The surface this antibody Fv covered on homoserine dehydrogenase, from a Gammaproteobacteria bacterium, was a set of strands and their neighbouring loops, where hydrophobic side chains lay among charged ones.

Target sequence: MSDIPIMSIEDVETACYLRMNALDQPGVLAEVSEVFAQHNISLEAVLQKEPAEGADKVHLVLLTKKVTESNINAAIAEVESFDEIEGSVARIRLEHLD

Starting binder: VH: QVQLQESGPGLVAPSQSLSITCTVSGFSLTSDIVNWVRQPPGKGLEWLGMILILGSTSYNSALKSRLSISKDNSKSQVFLKMNSLHTDDTARYYCARLHSFIMDYWGQGTTVTVSS VL: DIVLTQSPASLSASVGETVTITCRASGNVGDNLAWYQQKQGKSPQLLVYYADELEDGVPSRFSGSGSGTQYSLKINSLQPDDFGSYYCQHVYDNIVTFGGGTKLEIK

Predicted starting complex, target first:
Amino acid sequence: MSDIPIMSIEDVETACYLRMNALDQPGVLAEVSEVFAQHNISLEAVLQKEPAEGADKVHLVLLTKKVTESNINAAIAEVESFDEIEGSVARIRLEHLD
Amino acid sequence: QVQLQESGPGLVAPSQSLSITCTVSGFSLTSDIVNWVRQPPGKGLEWLGMILILGSTSYNSALKSRLSISKDNSKSQVFLKMNSLHTDDTARYYCARLHSFIMDYWGQGTTVTVSS
Amino acid sequence: DIVLTQSPASLSASVGETVTITCRASGNVGDNLAWYQQKQGKSPQLLVYYADELEDGVPSRFSGSGSGTQYSLKINSLQPDDFGSYYCQHVYDNIVTFGGGTKLEIK
Repeated sequence: MSDIPIMSIEDVETACYLRMNALDQPGVLAEVSEVFAQHNISLEAVLQKEPAEGADKVHLVLLTKKVTESNINAAIAEVESFDEIEGSVARIRLEHLD
Repeated sequence: QVQLQESGPGLVAPSQSLSITCTVSGFSLTSDIVNWVRQPPGKGLEWLGMILILGSTSYNSALKSRLSISKDNSKSQVFLKMNSLHTDDTARYYCARLHSFIMDYWGQGTTVTVSS
Repeated sequence: DIVLTQSPASLSASVGETVTITCRASGNVGDNLAWYQQKQGKSPQLLVYYADELEDGVPSRFSGSGSGTQYSLKINSLQPDDFGSYYCQHVYDNIVTFGGGTKLEIK
């Protein structure tokens, strides 16, 4: 039987589709982008939907390039700790399911 | 204008395979995710699986061994195949777009009856 | 995996009444929850997304609310066209889940 190196699940790379609910205030997208940059995560696309009149939140949808599970998890945890981010970050992995 | 339309066989015998095609227009399969959902007569909605922007798939774990989803981006078509049909696979089968985590557009559905 | 439990399973009401349908999640789903209406013989139609955002073209008598694990769809001043089935739904880690449905019938 050959010995094949086993990659940890946290070393698996995938592109991710993310959504978060953020307070509608200047600089929130820049703060989120900086967290992703600090975790070596490149963004492929960003969509920010305009809030309904009178709403105090915006919906951010991000598409990342390939990133390790450990890096995306760390970035998500940091983003979720911000007062400006309401609730958890939703995620769909676009490649390499399980 | 976003549209999805299912085309399937209508009647299929038990133990055979089901193939359904979803033809989409108004969006690109390279930009949005397509889901398959079924509804047996008088029952609720059951998610079957989805094909992601980059071509990876995810399936309902209870049905995964019998399901295969694929797509042809250039033809704007998504394909559902289900093997080893049972009579309880009789249902209306839908495809639906998932855009920004919202399943916003649905096809009209196609009814598949599994009967001898 | 997240389970969505809708209640009631069926509901009878008269035109003009206000009804509330609930959806309970087995874990925190934030605002990643949608509501669909399905009239008999038709495909589901999106009513509410992101828990409380009303889809374009949906009458303002519909509203969604909730957070965490408890969500509601409220229909004020029920109209004849509102009878049918209602489903909540969310997306979790590449899995889409629907609630079991609520059938709204005319009394």

Every structure and outcome here was computed, and none was measured. Binder residues carry HC or LC for heavy or light chain, numbered sequentially along each, while residues without a prefix belong to the target. Each design was built on the best one so far, the parent sequence, and compared with it.

I'd call HC I53L neutral for predicted binding. In CDR-H2, isoleucine had only grazed L94, and leucine rested against it more fully. The extra contact brought no clear benefit, so the parent sequence stayed.

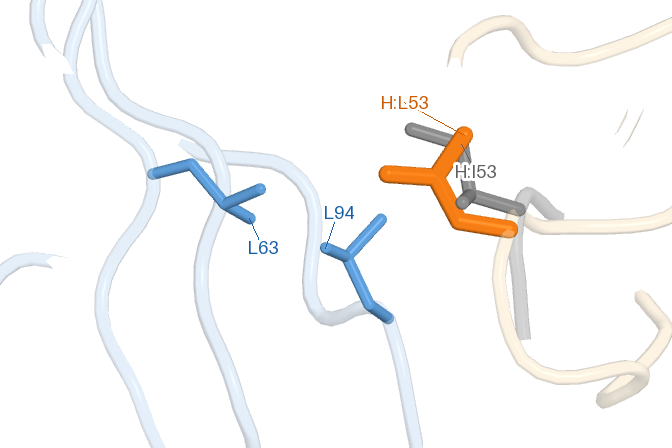
HC I53L near L63 and L94, with the old side chain gray, the new one orange and target residues blue. These views use one predicted model apiece and draw its polar contacts as dashes; only those that persist from model to model count as bonds in the text.

LC E53R left the modelled hold on the target looser. The CDR-L2 glutamate had hydrogen-bonded to H59, whereas arginine reached to the E50 backbone and P51. Heavy-chain contacts with Y17, L94 and E95 also disappeared, suggesting that the longer, oppositely charged side chain unsettled the wider interface.

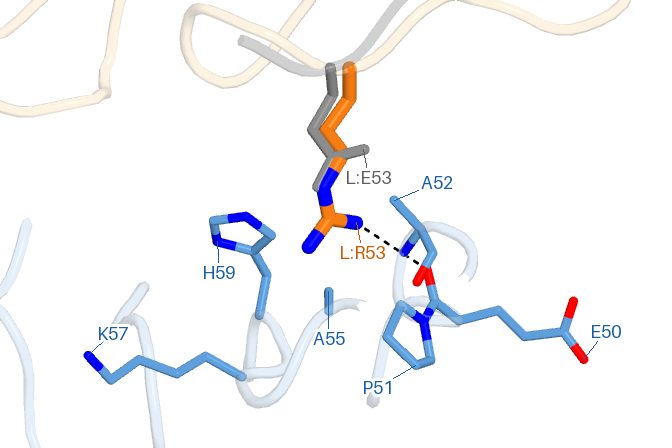
LC E53R with E50, P51 and H59.

Predicted binding after LC Y50K/V91I was far worse than that of the parent sequence. LC Y50 in CDR-L2 had lain against R19 and H59, and LC V91 in CDR-L3 against I92. No reliable pose emerged. Lysine beside R19 could have been repelled, but this pair alone could not assign blame.

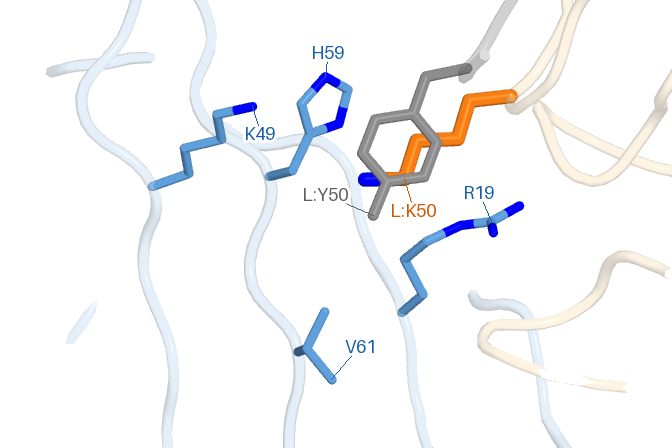
LC Y50K with R19, K49, H59 and V61.

The computed consequence of HC L52K/F101V was greatly weakened binding. HC L52 had touched L94, while HC F101 in CDR-H3 had spread across Y17, L18, R19, A90, R91 and I92. The complex could not be placed with confidence. Adding charge at one greasy contact and shrinking another could each have hurt.

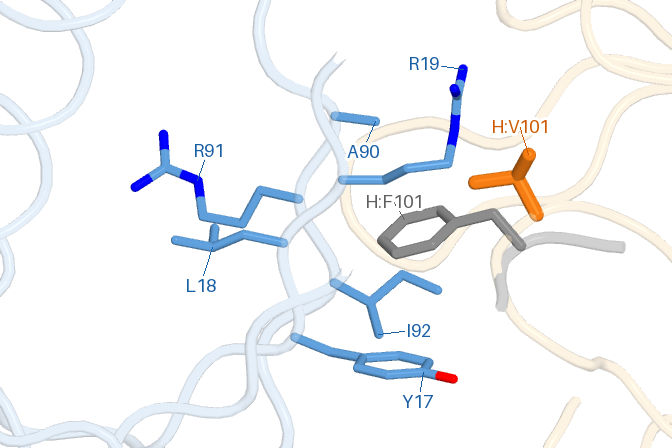
HC F101V, laid onto the earlier design's pose, with Y17, R19 and I92.

HC F101M was expected to lower affinity sharply. This mutation alone left no dependable pose. Methionine is hydrophobic but flexible, so the patch between Y17 and I92 probably needed the broad, flat ring of phenylalanine.

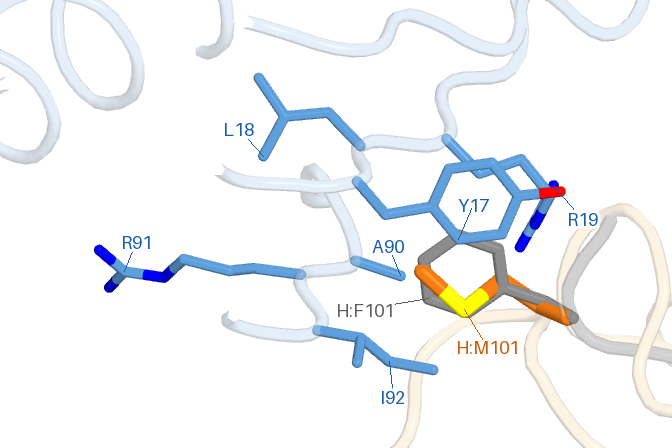
HC F101M with Y17, R19, A90 and I92.

I'd call LC Y50R a heavy loser for predicted binding. The tyrosine's packing against R19 and H59 gave way to an uncertain pose. An aromatic ring can lie comfortably along an arginine, whereas a second positive charge probably suited that spot poorly.

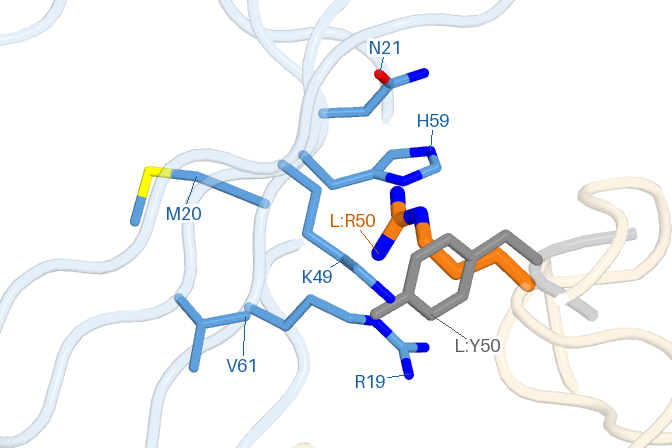
LC Y50R with R19, K49 and H59.

HC F101A with LC N94D left the predicted hold much looser. Alanine removed the CDR-H3 ring, and aspartate replaced a CDR-L3 asparagine that had touched I92 and hydrogen-bonded to the R93 backbone. No trustworthy pose remained. Losing the ring may have been enough, so the aspartate could not be judged separately.

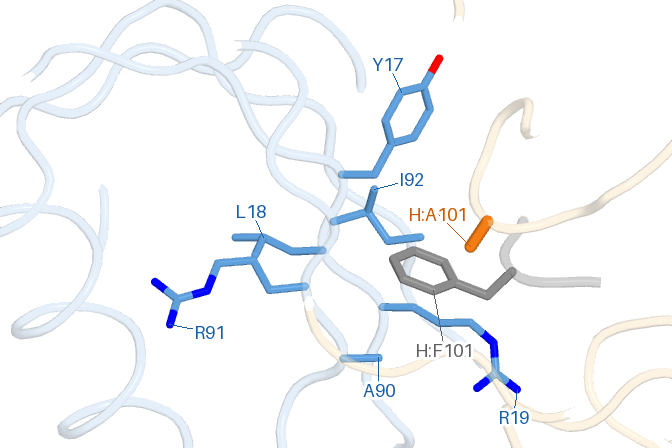
HC F101A with Y17, R19, A90 and I92.

Computed binding after LC V91I was better, and this design became the parent sequence. Both side chains met I92, but isoleucine's extra carbon presumably filled the space more snugly. LC N32 gained a hydrogen bond to R19, and the backbone bond to Y17 passed from HC S100 to HC S31. The result pointed to lysine as the problem in LC Y50K/V91I.

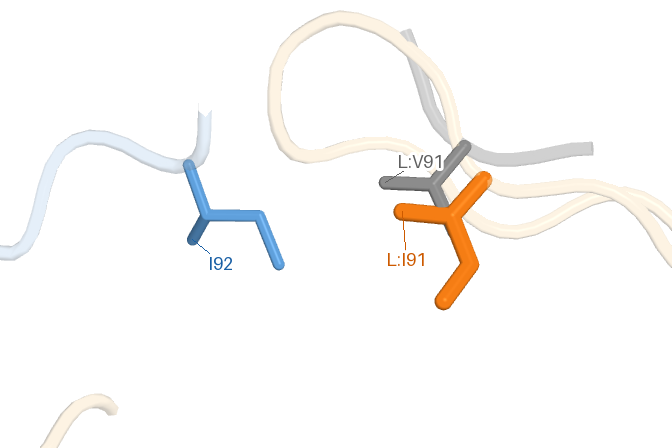
LC V91I beside I92.

The predicted consequence of LC N32Y was severely weakened binding. The CDR-L1 asparagine had hydrogen-bonded to R19, and with tyrosine there was no credible pose. The ring may have been too bulky for the space.

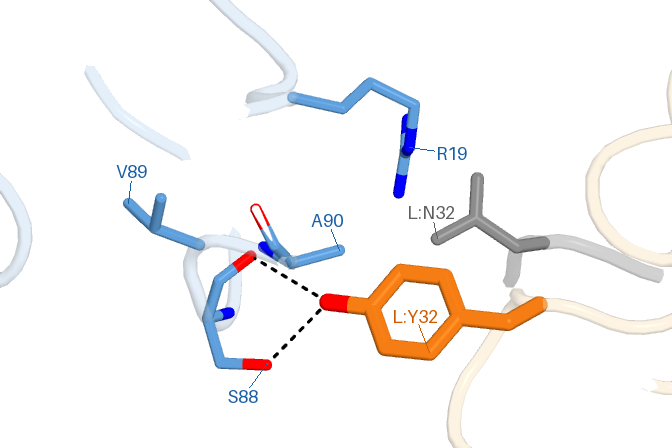
LC N32Y with R19, S88 and A90.

HC L54I with LC N32D was expected to lower affinity substantially. In CDR-H2, isoleucine kept L94 but exchanged E95 for H96, while the aspartate formed a salt bridge with R19. Hydrogen bonds to Y17, H59 and the L94 backbone vanished. Either mutation could have been responsible, and the new charge pair evidently did not compensate.

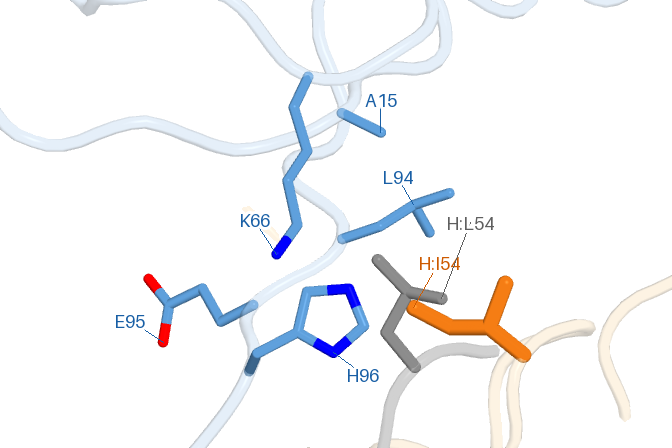
HC L54I with L94, E95 and H96.

I'd call LC Y50N a major loser for modelled binding. Asparagine hydrogen-bonded to R19, but the ring's packing on R19 and H59 was gone. The pose shifted, and the heavy chain lost contacts with Y17 and L94. Even an uncharged replacement fared badly, which suggested that the ring itself mattered.

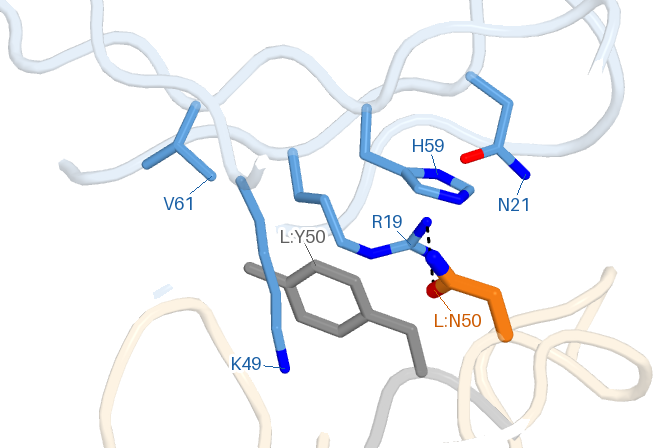
LC Y50N with R19, N21 and H59.

LC G30N left the predicted hold tighter and was carried into the parent sequence. The CDR-L1 glycine had made no consistent contact. Asparagine bonded to R19 through its own backbone and also to the backbone of S88, plausibly anchoring this polar edge. Across the interface, HC I33 traded Y17 for L94 and HC L52 gained E95 and H96, though two heavy-chain hydrogen bonds were lost.

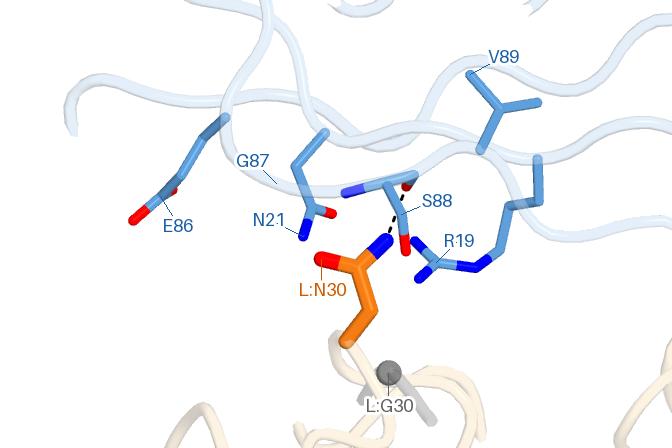
LC G30N with R19, N21 and S88.

Modelled binding after LC D31L was far worse. This CDR-L1 aspartate had hydrogen-bonded to N21 and formed a salt bridge with K57. Leucine could only lean on N21 and H59, and CDR-H2 lost contacts from E95 to L97. A greasy side chain apparently could not replace those polar links.

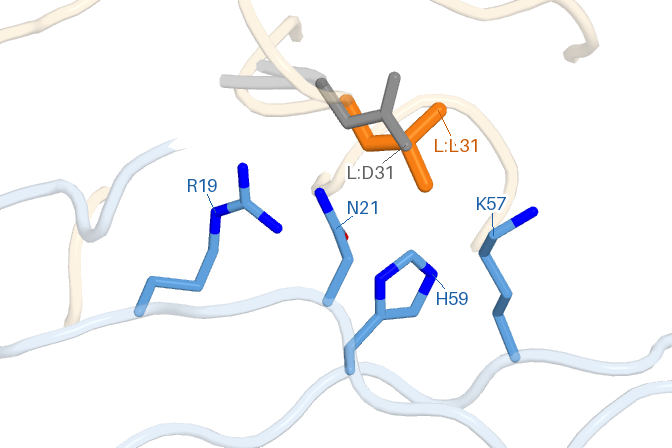
LC D31L with N21, K57 and H59.

The computed consequence of LC Y50L/I91L was much weaker binding. LC L50 still touched R19 and H59 but lost the tyrosine's contact with V61 and its backbone hydrogen bond to H59. LC L91 stayed against I92, and HC F101 picked up V61. The missing ring fitted the earlier pattern, although the second mutation may have contributed.

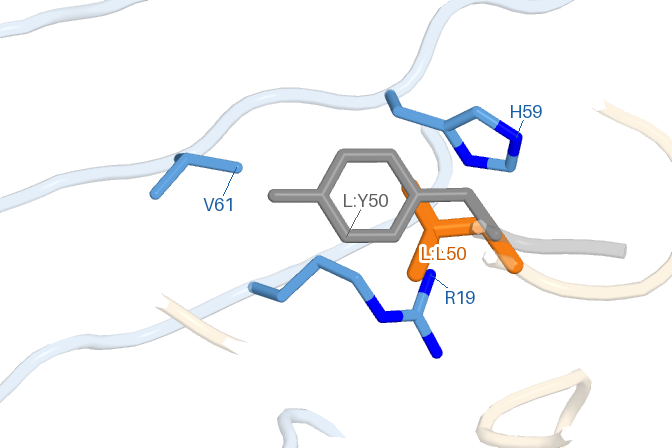
LC Y50L with R19, H59 and V61.

LC N30D/N32S was expected to leave affinity about intact. Aspartate kept the bonds to R19 and the S88 backbone while adding contacts with G87 and the S88 side chain. Serine still hydrogen-bonded to R19. These small polar residues seemed to do the same jobs as the old pair, and the parent sequence stayed.

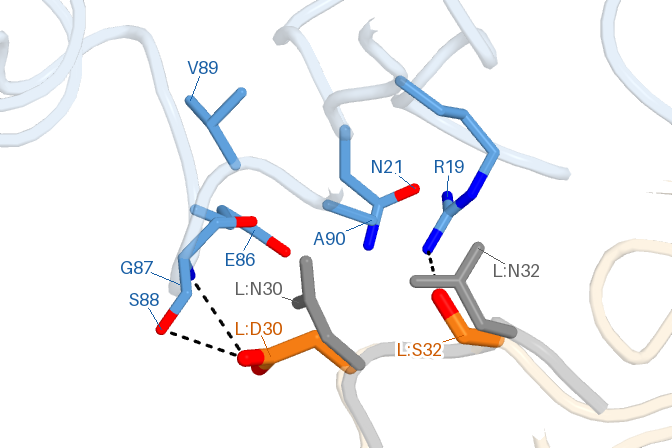
LC N30D/N32S with R19, G87 and S88.

I'd call HC S100Y neutral for computed binding. The CDR-H3 serine had touched only Y17. Tyrosine added a backbone hydrogen bond there and reached L47, V61 and L63, while HC L98 gained I92. The contacts did not explain why this brought no advantage, and the mutation was not kept.

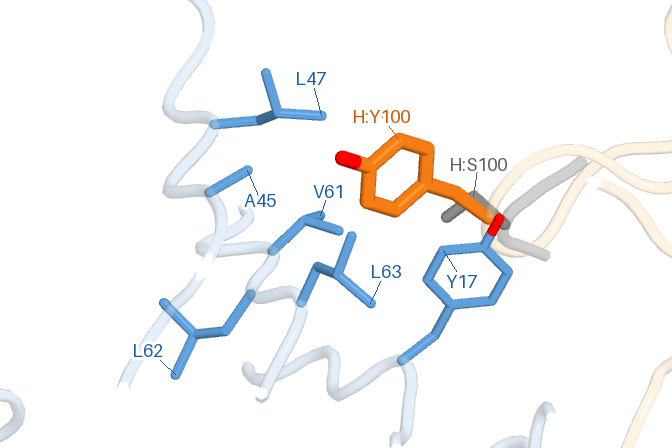
HC S100Y with Y17, L47, V61 and L63.

HC I53L with LC Y92D left the modelled hold tighter, and both entered the parent sequence. Leucine kept the packing and backbone pairing with L94 but let go of E95. In CDR-L3, tyrosine had made no lasting contact, whereas aspartate touched A90 and hydrogen-bonded to the R91 backbone. LC N30 gained bonds to N21 and S88 and HC L98 met I92, although LC D93 lost a salt bridge with R91. HC I53L had been neutral in an earlier background, making aspartate the likelier contributor, but it was never tested alone.

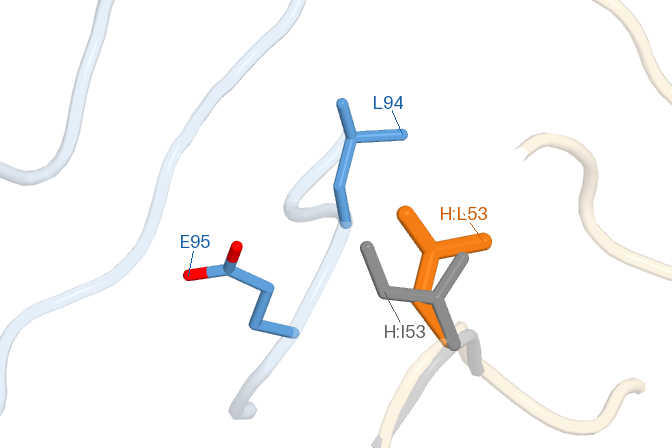
HC I53L with L94 and E95.

Predicted binding after LC Y49N was on par with that of the parent sequence, which was retained. This framework tyrosine had hydrogen-bonded to K49, and asparagine made no persistent contact. The HC S56 bond to E95 and LC E53 packing on H59 also went, so these contacts appeared dispensable.

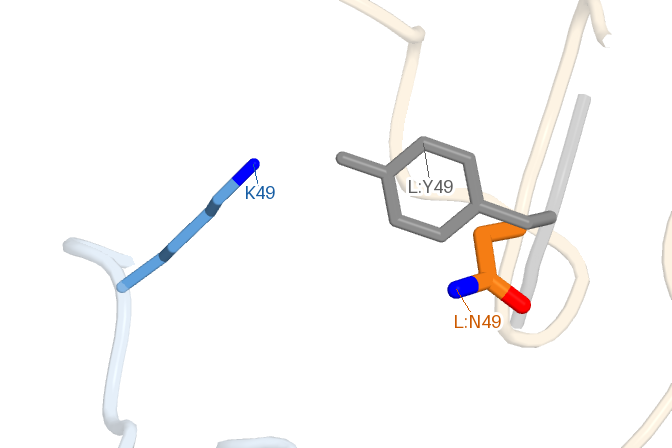
LC Y49N beside K49.

The best design overall carried HC I53L and LC G30N/V91I/Y92D. It was predicted to bind far better than the starting antibody, with a confidently modelled interface.

Final binder: VH: QVQLQESGPGLVAPSQSLSITCTVSGFSLTSDIVNWVRQPPGKGLEWLGMILLLGSTSYNSALKSRLSISKDNSKSQVFLKMNSLHTDDTARYYCARLHSFIMDYWGQGTTVTVSS VL: DIVLTQSPASLSASVGETVTITCRASGNVNDNLAWYQQKQGKSPQLLVYYADELEDGVPSRFSGSGSGTQYSLKINSLQPDDFGSYYCQHIDDNIVTFGGGTKLEIK

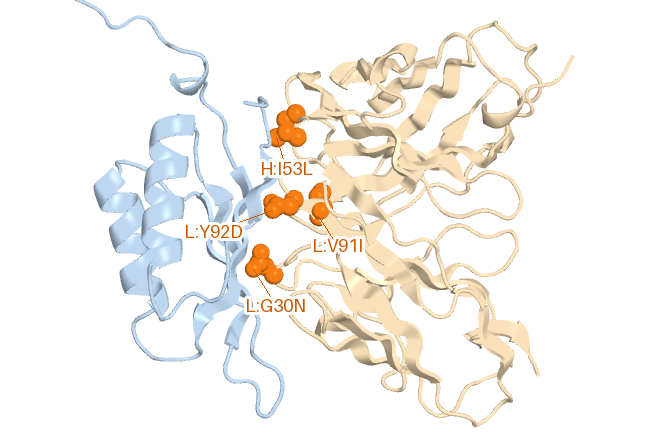
The whole final complex, with the target pale blue, the binder pale orange and side chains that differ from the start as orange spheres.

The predictions favored two aromatic anchors: phenylalanine at HC 101, across the strands bearing Y17 and I92, and tyrosine at LC 50, against R19, H59 and V61. Around them, they favored isoleucine at LC 91 to meet I92, and leucines at HC 52 to 54 along the stretch from L94 to L97, although isoleucine served comparably at HC 53.

At the polar edge, they favored small hydrogen-bonding side chains: asparagine at LC 30 by S88, aspartate at LC 31 by N21, and asparagine at LC 32, with aspartate at LC 30 and serine at LC 32 tolerated together. Aspartate at LC 92, by the R91 backbone, was favored in the company of HC I53L. The changes to avoid were replacing either aromatic anchor, putting positive charge at LC 50 or 53, a bulky ring at LC 32, or a hydrophobic side chain at LC 31. Extra contacts alone, as at HC 100, did not guarantee better predicted binding.